Engineer: The target is a NUDIX hydrolase from Actinomycetes: MGYVGSDLWELRQLVGHRLLALPGAQVIVLDSEGNALFQRRVDTGLWEIPAGSCEPGSSFAQTAVIELIEETGLSVDERDLEPFACLSAAEHHILEYPNGDRVHAFAMCFVVHTWTGSLRAEADEVVEFRWAPLIAPPSPTHGPTLEVLRLFDAYAASGRFQAG

The starting nanobody, numbered sequentially, is: QVQLVESGGGLVQAGGSLRLSCAASGFTVKIKRMWWYRQAPGKEREWVAAILASSGDTWYADSVKGRFTISRDNAKNTVYLQMNSLKPEDTAVYYCNVKTKVYSGIYDSYWGQGTQVTVSA

Here is the predicted structure of the unmutated complex.
């Protein structure tokens, strides 16, 4: 998957296709009407929320900011990101790729209510955007996204950070 | 076959300026992000500045904000770091880093060989 000499390529030379744990961040962008921002992926055709993997030197919050700008064009201040959950359970967040590589993703999940900028789709990654209620996400929906939405509902009901 | 080549390092007096360049070649997938890192002797590599390939949005570490400017030339797949008002604590090997998308939501990093910057008091 990676090029010869990349960080991932070098690691895979040592460990092969063994399951790796990778950190990431996901963001629910909520407007004043309670609708969340969803994006439909070019590669899968599935609806999801903005998300991406962390890289050495980046925090969860910084990852969230960068992924949101890159995928959607929306800018947020790190201080406005509210962490509400971590999606980590293997039954919900193991990914297997065509080359046999497997990852267990550990995602810090944020909600944000304040942003600047205008929606702009990254043409090779995002087909379109939709604002929709959290209880009625656009179909078909990426499975892990559905679990993040359930965790947010539990967070909203309890006020407690969710370990999923 | 992938290459990242940094250039522009050297010796400079405190208060001076340098411009670093990093030319990327041999990539068959889209480069998404271009970053600069640095590593002083005996210290961990630290992030300095970032630019997104598509939007041109930039970010800087607090220690360099206002003094360093990252930019890129998309046609040449080259990223630049303009370093002004240099201080002895900026002395380090500076590394170019590019990021490509490997899997949905997952990125990989490629590193150049580094270029030495030395700032004399």

Analyst: Every structure and effect here is computed by prediction, not measured.

Engineer: Does K32R+V102L reduce the binder's affinity for the target?

Analyst: No, predicted affinity stays about the same, so the starting design remains the reference. In CDR1, R32 keeps lysine's salt bridges to target D124 and E125 but loses the one to E122. In CDR3, L102 rests against target L8, which valine only grazes.

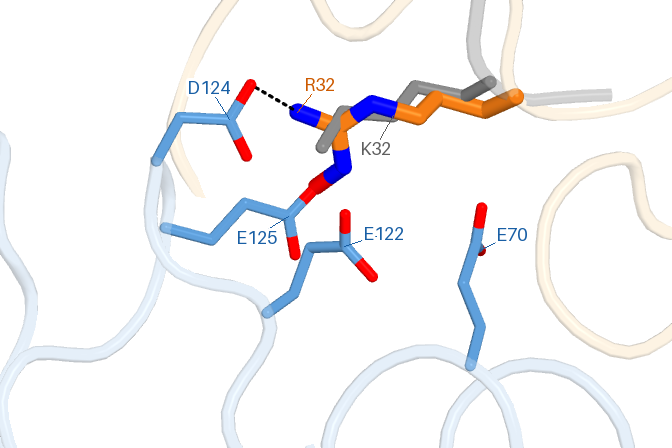
K32R near target E122, D124 and E125, with the old side chain gray, the new one orange and target residues blue. In every panel, a dashed line is a polar contact in that particular model; the description keeps to bonds found in a majority of the models.

Engineer: Does the V29G+D57R mutant bind more tightly than the reference?

Analyst: No, it is predicted to bind less tightly. In the reference, CDR1's V29 touches target Y3 and CDR2's D57 touches target I69. The mutant cannot be placed reliably, so contacts don't explain the loss, and neither mutation can be blamed alone.

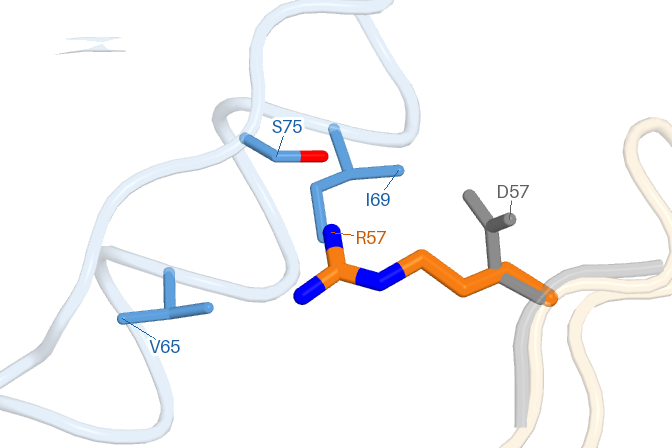
D57R, laid onto the reference pose, near target V65, I69 and S75.

Engineer: Tell me if G26D compromises binding.

Analyst: No, predicted binding is intact. Neither residue at this CDR1 position makes a consistent target contact, which probably explains the tolerance. The reference stays.

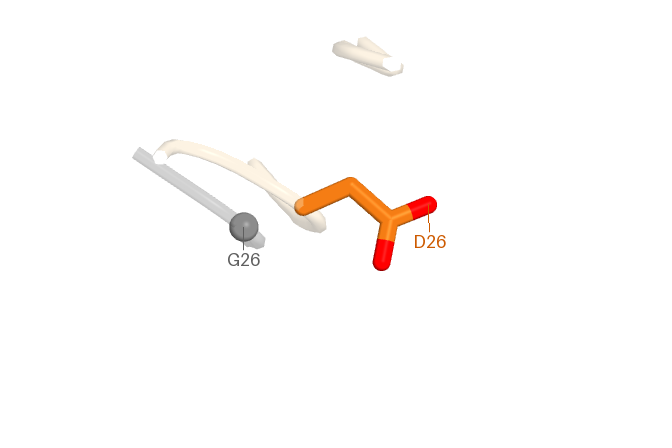
G26D, with no target residue close enough to draw.

Engineer: What is the expected binding outcome of S104Q?

Analyst: Likely improved. CDR3's serine only brushes target R41, D43 and Y97, whereas the longer glutamine lies against target T44 and hydrogen-bonds through its backbone to D43. Binder K101 also gains a salt bridge to target E67 and no longer sits near the positive R41, which may help. This mutant becomes the reference.

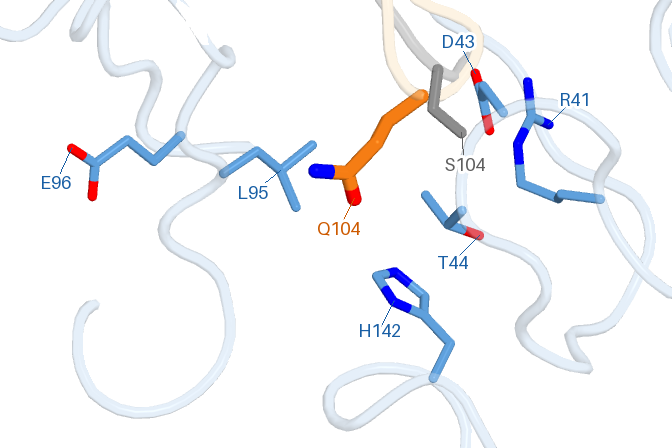
S104Q among target R41, D43, T44 and L95.

Engineer: Is L52I enhancing, neutral or detrimental for affinity?

Analyst: Detrimental in the prediction, so L52 stays. This CDR2 position trades contact with target I66 for E70, while binder K101 loses salt bridges to target E67 and E71 and approaches R41 again. Those shifts may matter more than isoleucine itself.

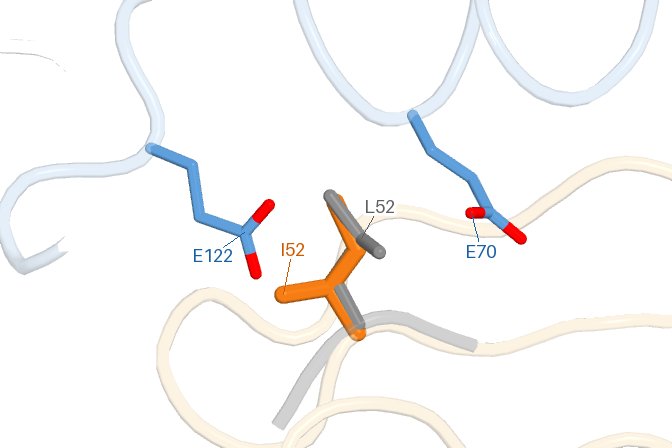
L52I near target E70 and E122, with the old binder laid onto the new pose.

Engineer: Tell me what S109D does to affinity.

Analyst: It lowers predicted affinity. This CDR3 position keeps its backbone hydrogen bond with target D7, but now presses a carboxylate against that acidic residue. Repulsion is the likely cost, and serine stays.

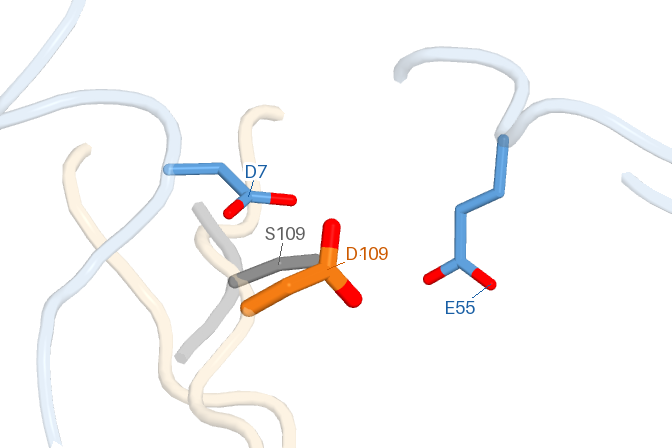
S109D beside target D7 and E55.

Engineer: Does Y110V reduce affinity?

Analyst: Yes, modelled affinity falls. CDR3's tyrosine spans target Y3, G5 and S6, while the smaller valine misses G5. Binder V2 and F27 pick up contacts with target Y3, but apparently cannot replace the broad ring. Y110 stays.

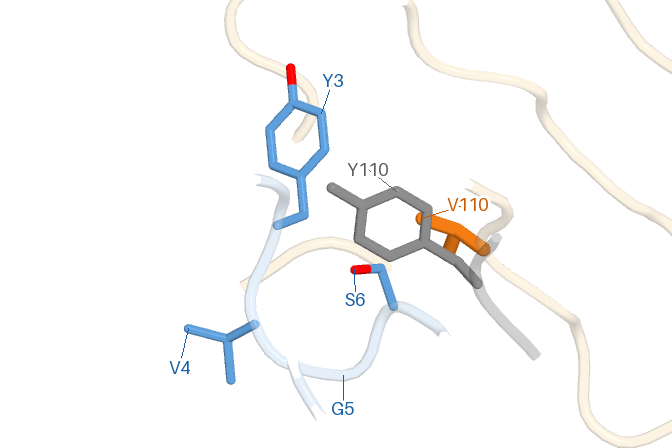
Y110V alongside target Y3, V4, G5 and S6.

Engineer: Does the Y103K mutant bind more tightly than the reference?

Analyst: No, less tightly, by prediction. CDR3's tyrosine nestles among target D43, T44, Y97 and P98, whereas lysine finds no lasting contact. Despite the nearby acid, this patch seems to favor a ring over a flexible positive chain, so Y103 stays.

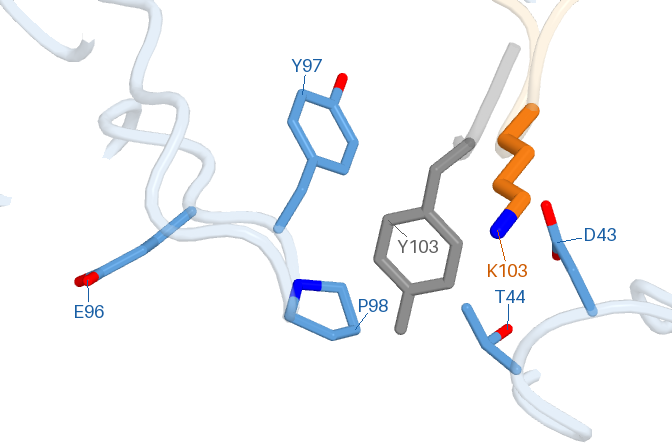
Y103K near target D43, T44, Y97 and P98.

Engineer: Tell me if S109E compromises binding.

Analyst: Yes, predicted binding is severely compromised, and the mutation is dropped. The reference's S109 pairs backbones with target D7, but the mutant has no dependable pose to compare. Repulsion from D7 is plausible by analogy with S109D.

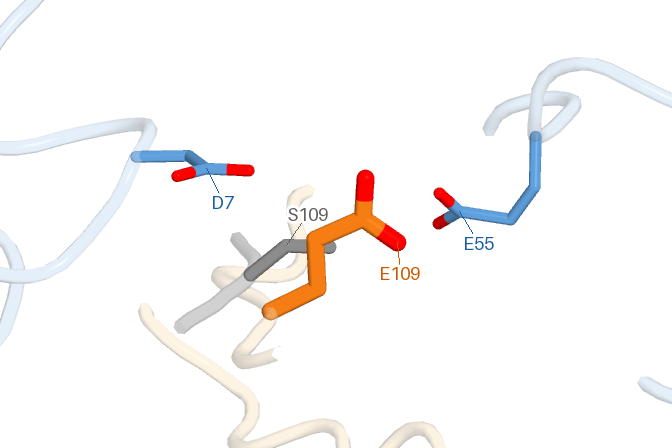
S109E with target D7 and E55.

Engineer: Report the expected binding outcome of Y103R.

Analyst: Likely impaired relative to the reference. Arginine still touches target Y97 but gives up D43, T44 and P98, and binder Q104 loses its backbone bond to target D43. Neither positive substitute appears to fill the ring's place, so tyrosine remains.

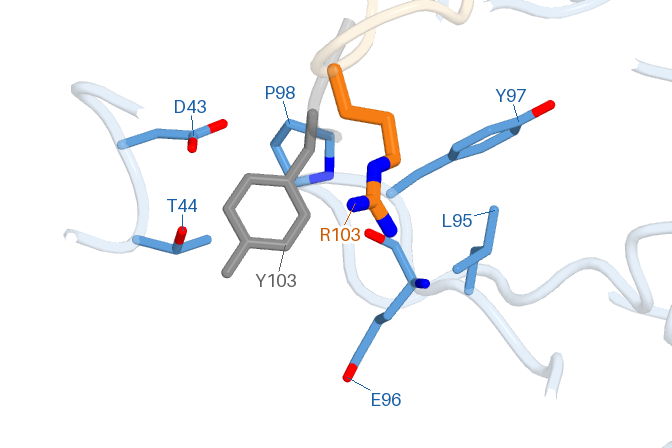
Y103R near target D43, T44, Y97 and P98.

Engineer: Classify the effect of S55R+V102L on affinity.

Analyst: Enhancing, as predicted. CDR2's S55 hardly reaches target I69. R55 lies along target I69 and E70, hydrogen-bonds to their backbones and that of R120, and forms a salt bridge with E122, despite R120's like charge. Binder position 102 moves from target Y97 to M1 and G2. Arginine's network is an appealing explanation, but neither mutation is tested alone. Both enter the reference.

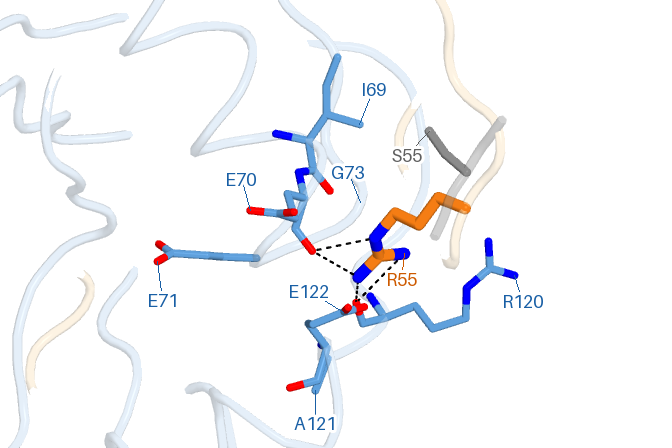
S55R among target I69, E70, R120 and E122.

Engineer: What does D57W do to affinity?

Analyst: It leaves computed affinity about unchanged. Aspartate and tryptophan both lean on target I69 from CDR2, so the extra bulk finds no new partner. D57 stays.

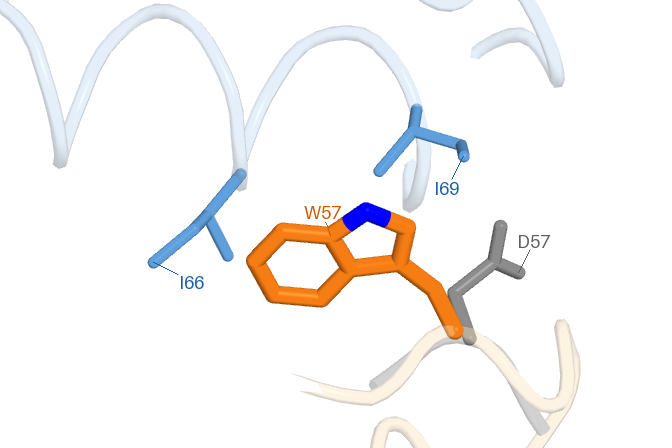
D57W beside target I66 and I69.

Engineer: Does K99Y reduce affinity?

Analyst: Yes, predicted affinity drops sharply. Tyrosine at this CDR3 position still touches target E55 but cannot form lysine's salt bridge with it. Binder V29 and K30 also lose hold of target Y3 and D124, respectively. The charge pair probably anchors the interface, and K99 stays.

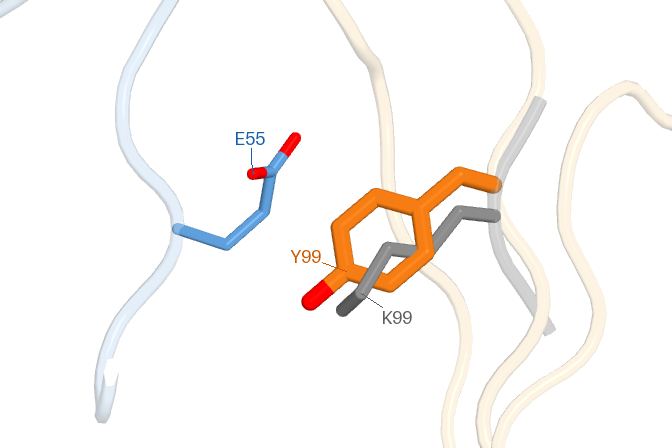
K99Y next to target E55.

Engineer: Does the Y107I mutant bind more tightly than the reference?

Analyst: Yes, it is predicted to bind far more tightly, and becomes the reference. In CDR3, isoleucine keeps the backbone hydrogen bond to target S53 and the contact with E55, while shedding tyrosine's contact with E67 and hydrogen bond to E70. The contacts alone don't explain the gain; perhaps a smaller side chain relieves crowding near those acids.

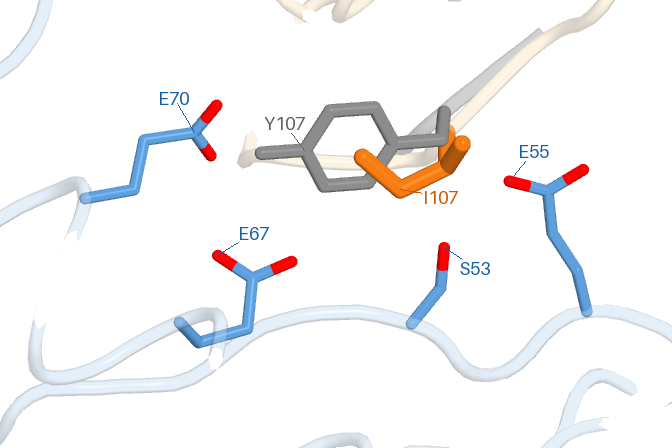
Y107I among target S53, E55, E67 and E70.

Engineer: Tell me if S109E compromises binding in this new reference.

Analyst: Yes, modelled binding suffers badly. The backbone bond with target D7 survives, but serine's hydrogen bond to target E55 disappears and glutamate sits against D7's negative charge. Repulsion fits both acidic replacements here, and S109 stays.

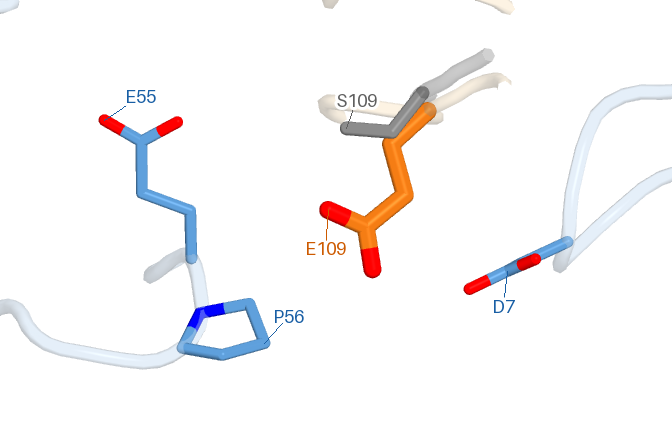
S109E near target D7, E55 and P56.

Engineer: What binding outcome is expected for V29K+D57E?

Analyst: Likely comparable to the reference. CDR1's K29 keeps valine's contact with target Y3 and adds a hydrogen bond through its own backbone. CDR2's E57 touches target I69 as aspartate does. Neither is carried forward.

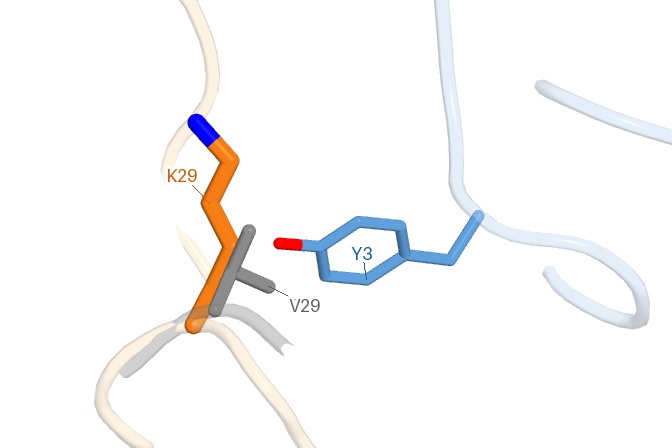
V29K beside target Y3.

Engineer: On the current reference, is L52I enhancing, neutral or detrimental?

Analyst: Neutral for predicted affinity, so L52 stays. Isoleucine keeps leucine's contact with target E70 and adds I69. This time binder K101 loses no salt bridges, suggesting that the earlier penalty depends on the surrounding sequence.

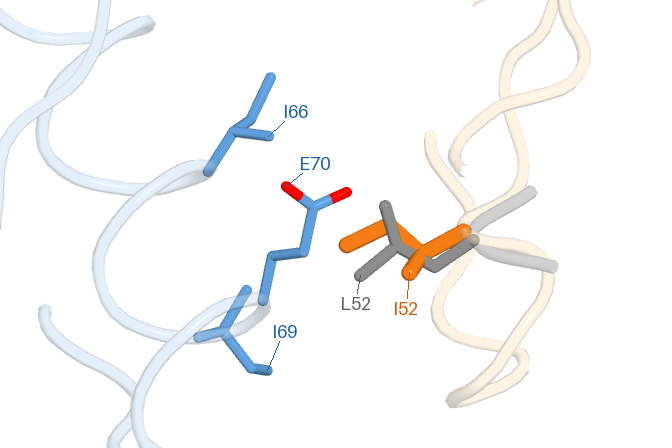
L52I near target I66, I69 and E70.

Engineer: Tell me what G105Y does to affinity.

Analyst: It leaves predicted affinity much the same. Where CDR3's glycine only skims the surface, tyrosine meets target A51, G52, S53 and L95, with backbone hydrogen bonding to S53. However, binder Y103 loses target D43 and T44, and binder Q104 changes bonding partners, so gains and losses may cancel. G105 stays.

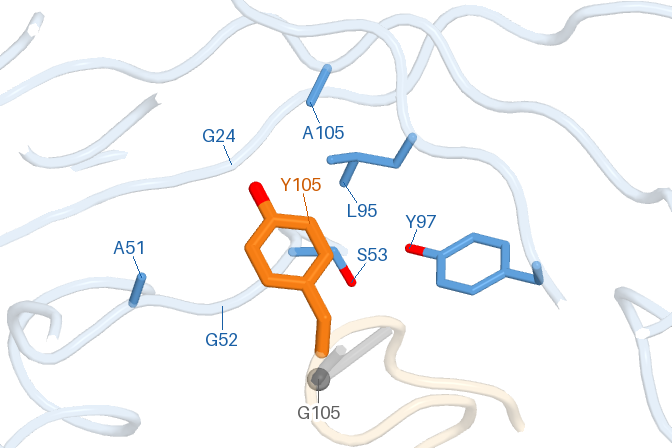
G105Y among target A51, G52, S53 and L95.

Engineer: Which design is best overall?

Analyst: S55R+V102L+S104Q+Y107I, which has a confidently modelled interface and far better predicted binding than the start: QVQLVESGGGLVQAGGSLRLSCAASGFTVKIKRMWWYRQAPGKEREWVAAILASRGDTWYADSVKGRFTISRDNAKNTVYLQMNSLKPEDTAVYYCNVKTKLYQGIIDSYWGQGTQVTVSA

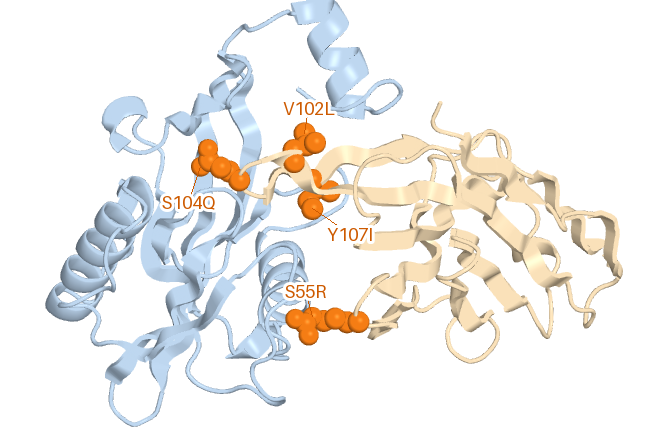
The final complex, with the target pale blue, the binder pale orange and the side chains of S55R+V102L+S104Q+Y107I as orange spheres.

Engineer: What does this target want from a binder?

Analyst: The predictions favor positive side chains facing its acids: binder K99 at target E55, binder R33 and K101 around target E67 and E70, and binder K30 and K32 around target D124. Binder R55, reaching target E122, is favored together with L102.

In CDR3, they favor aromatic rings at 103 and 110, glutamine over serine at 104, compact hydrophobic isoleucine over tyrosine at 107, and small, neutral serine at 109. They disfavor acids at binder position 109 beside target D7, losing the charge at 99, and trading the rings for positive chains at 103 or valine at 110. Extra bulk at binder position 57 or 105 brings no predicted gain.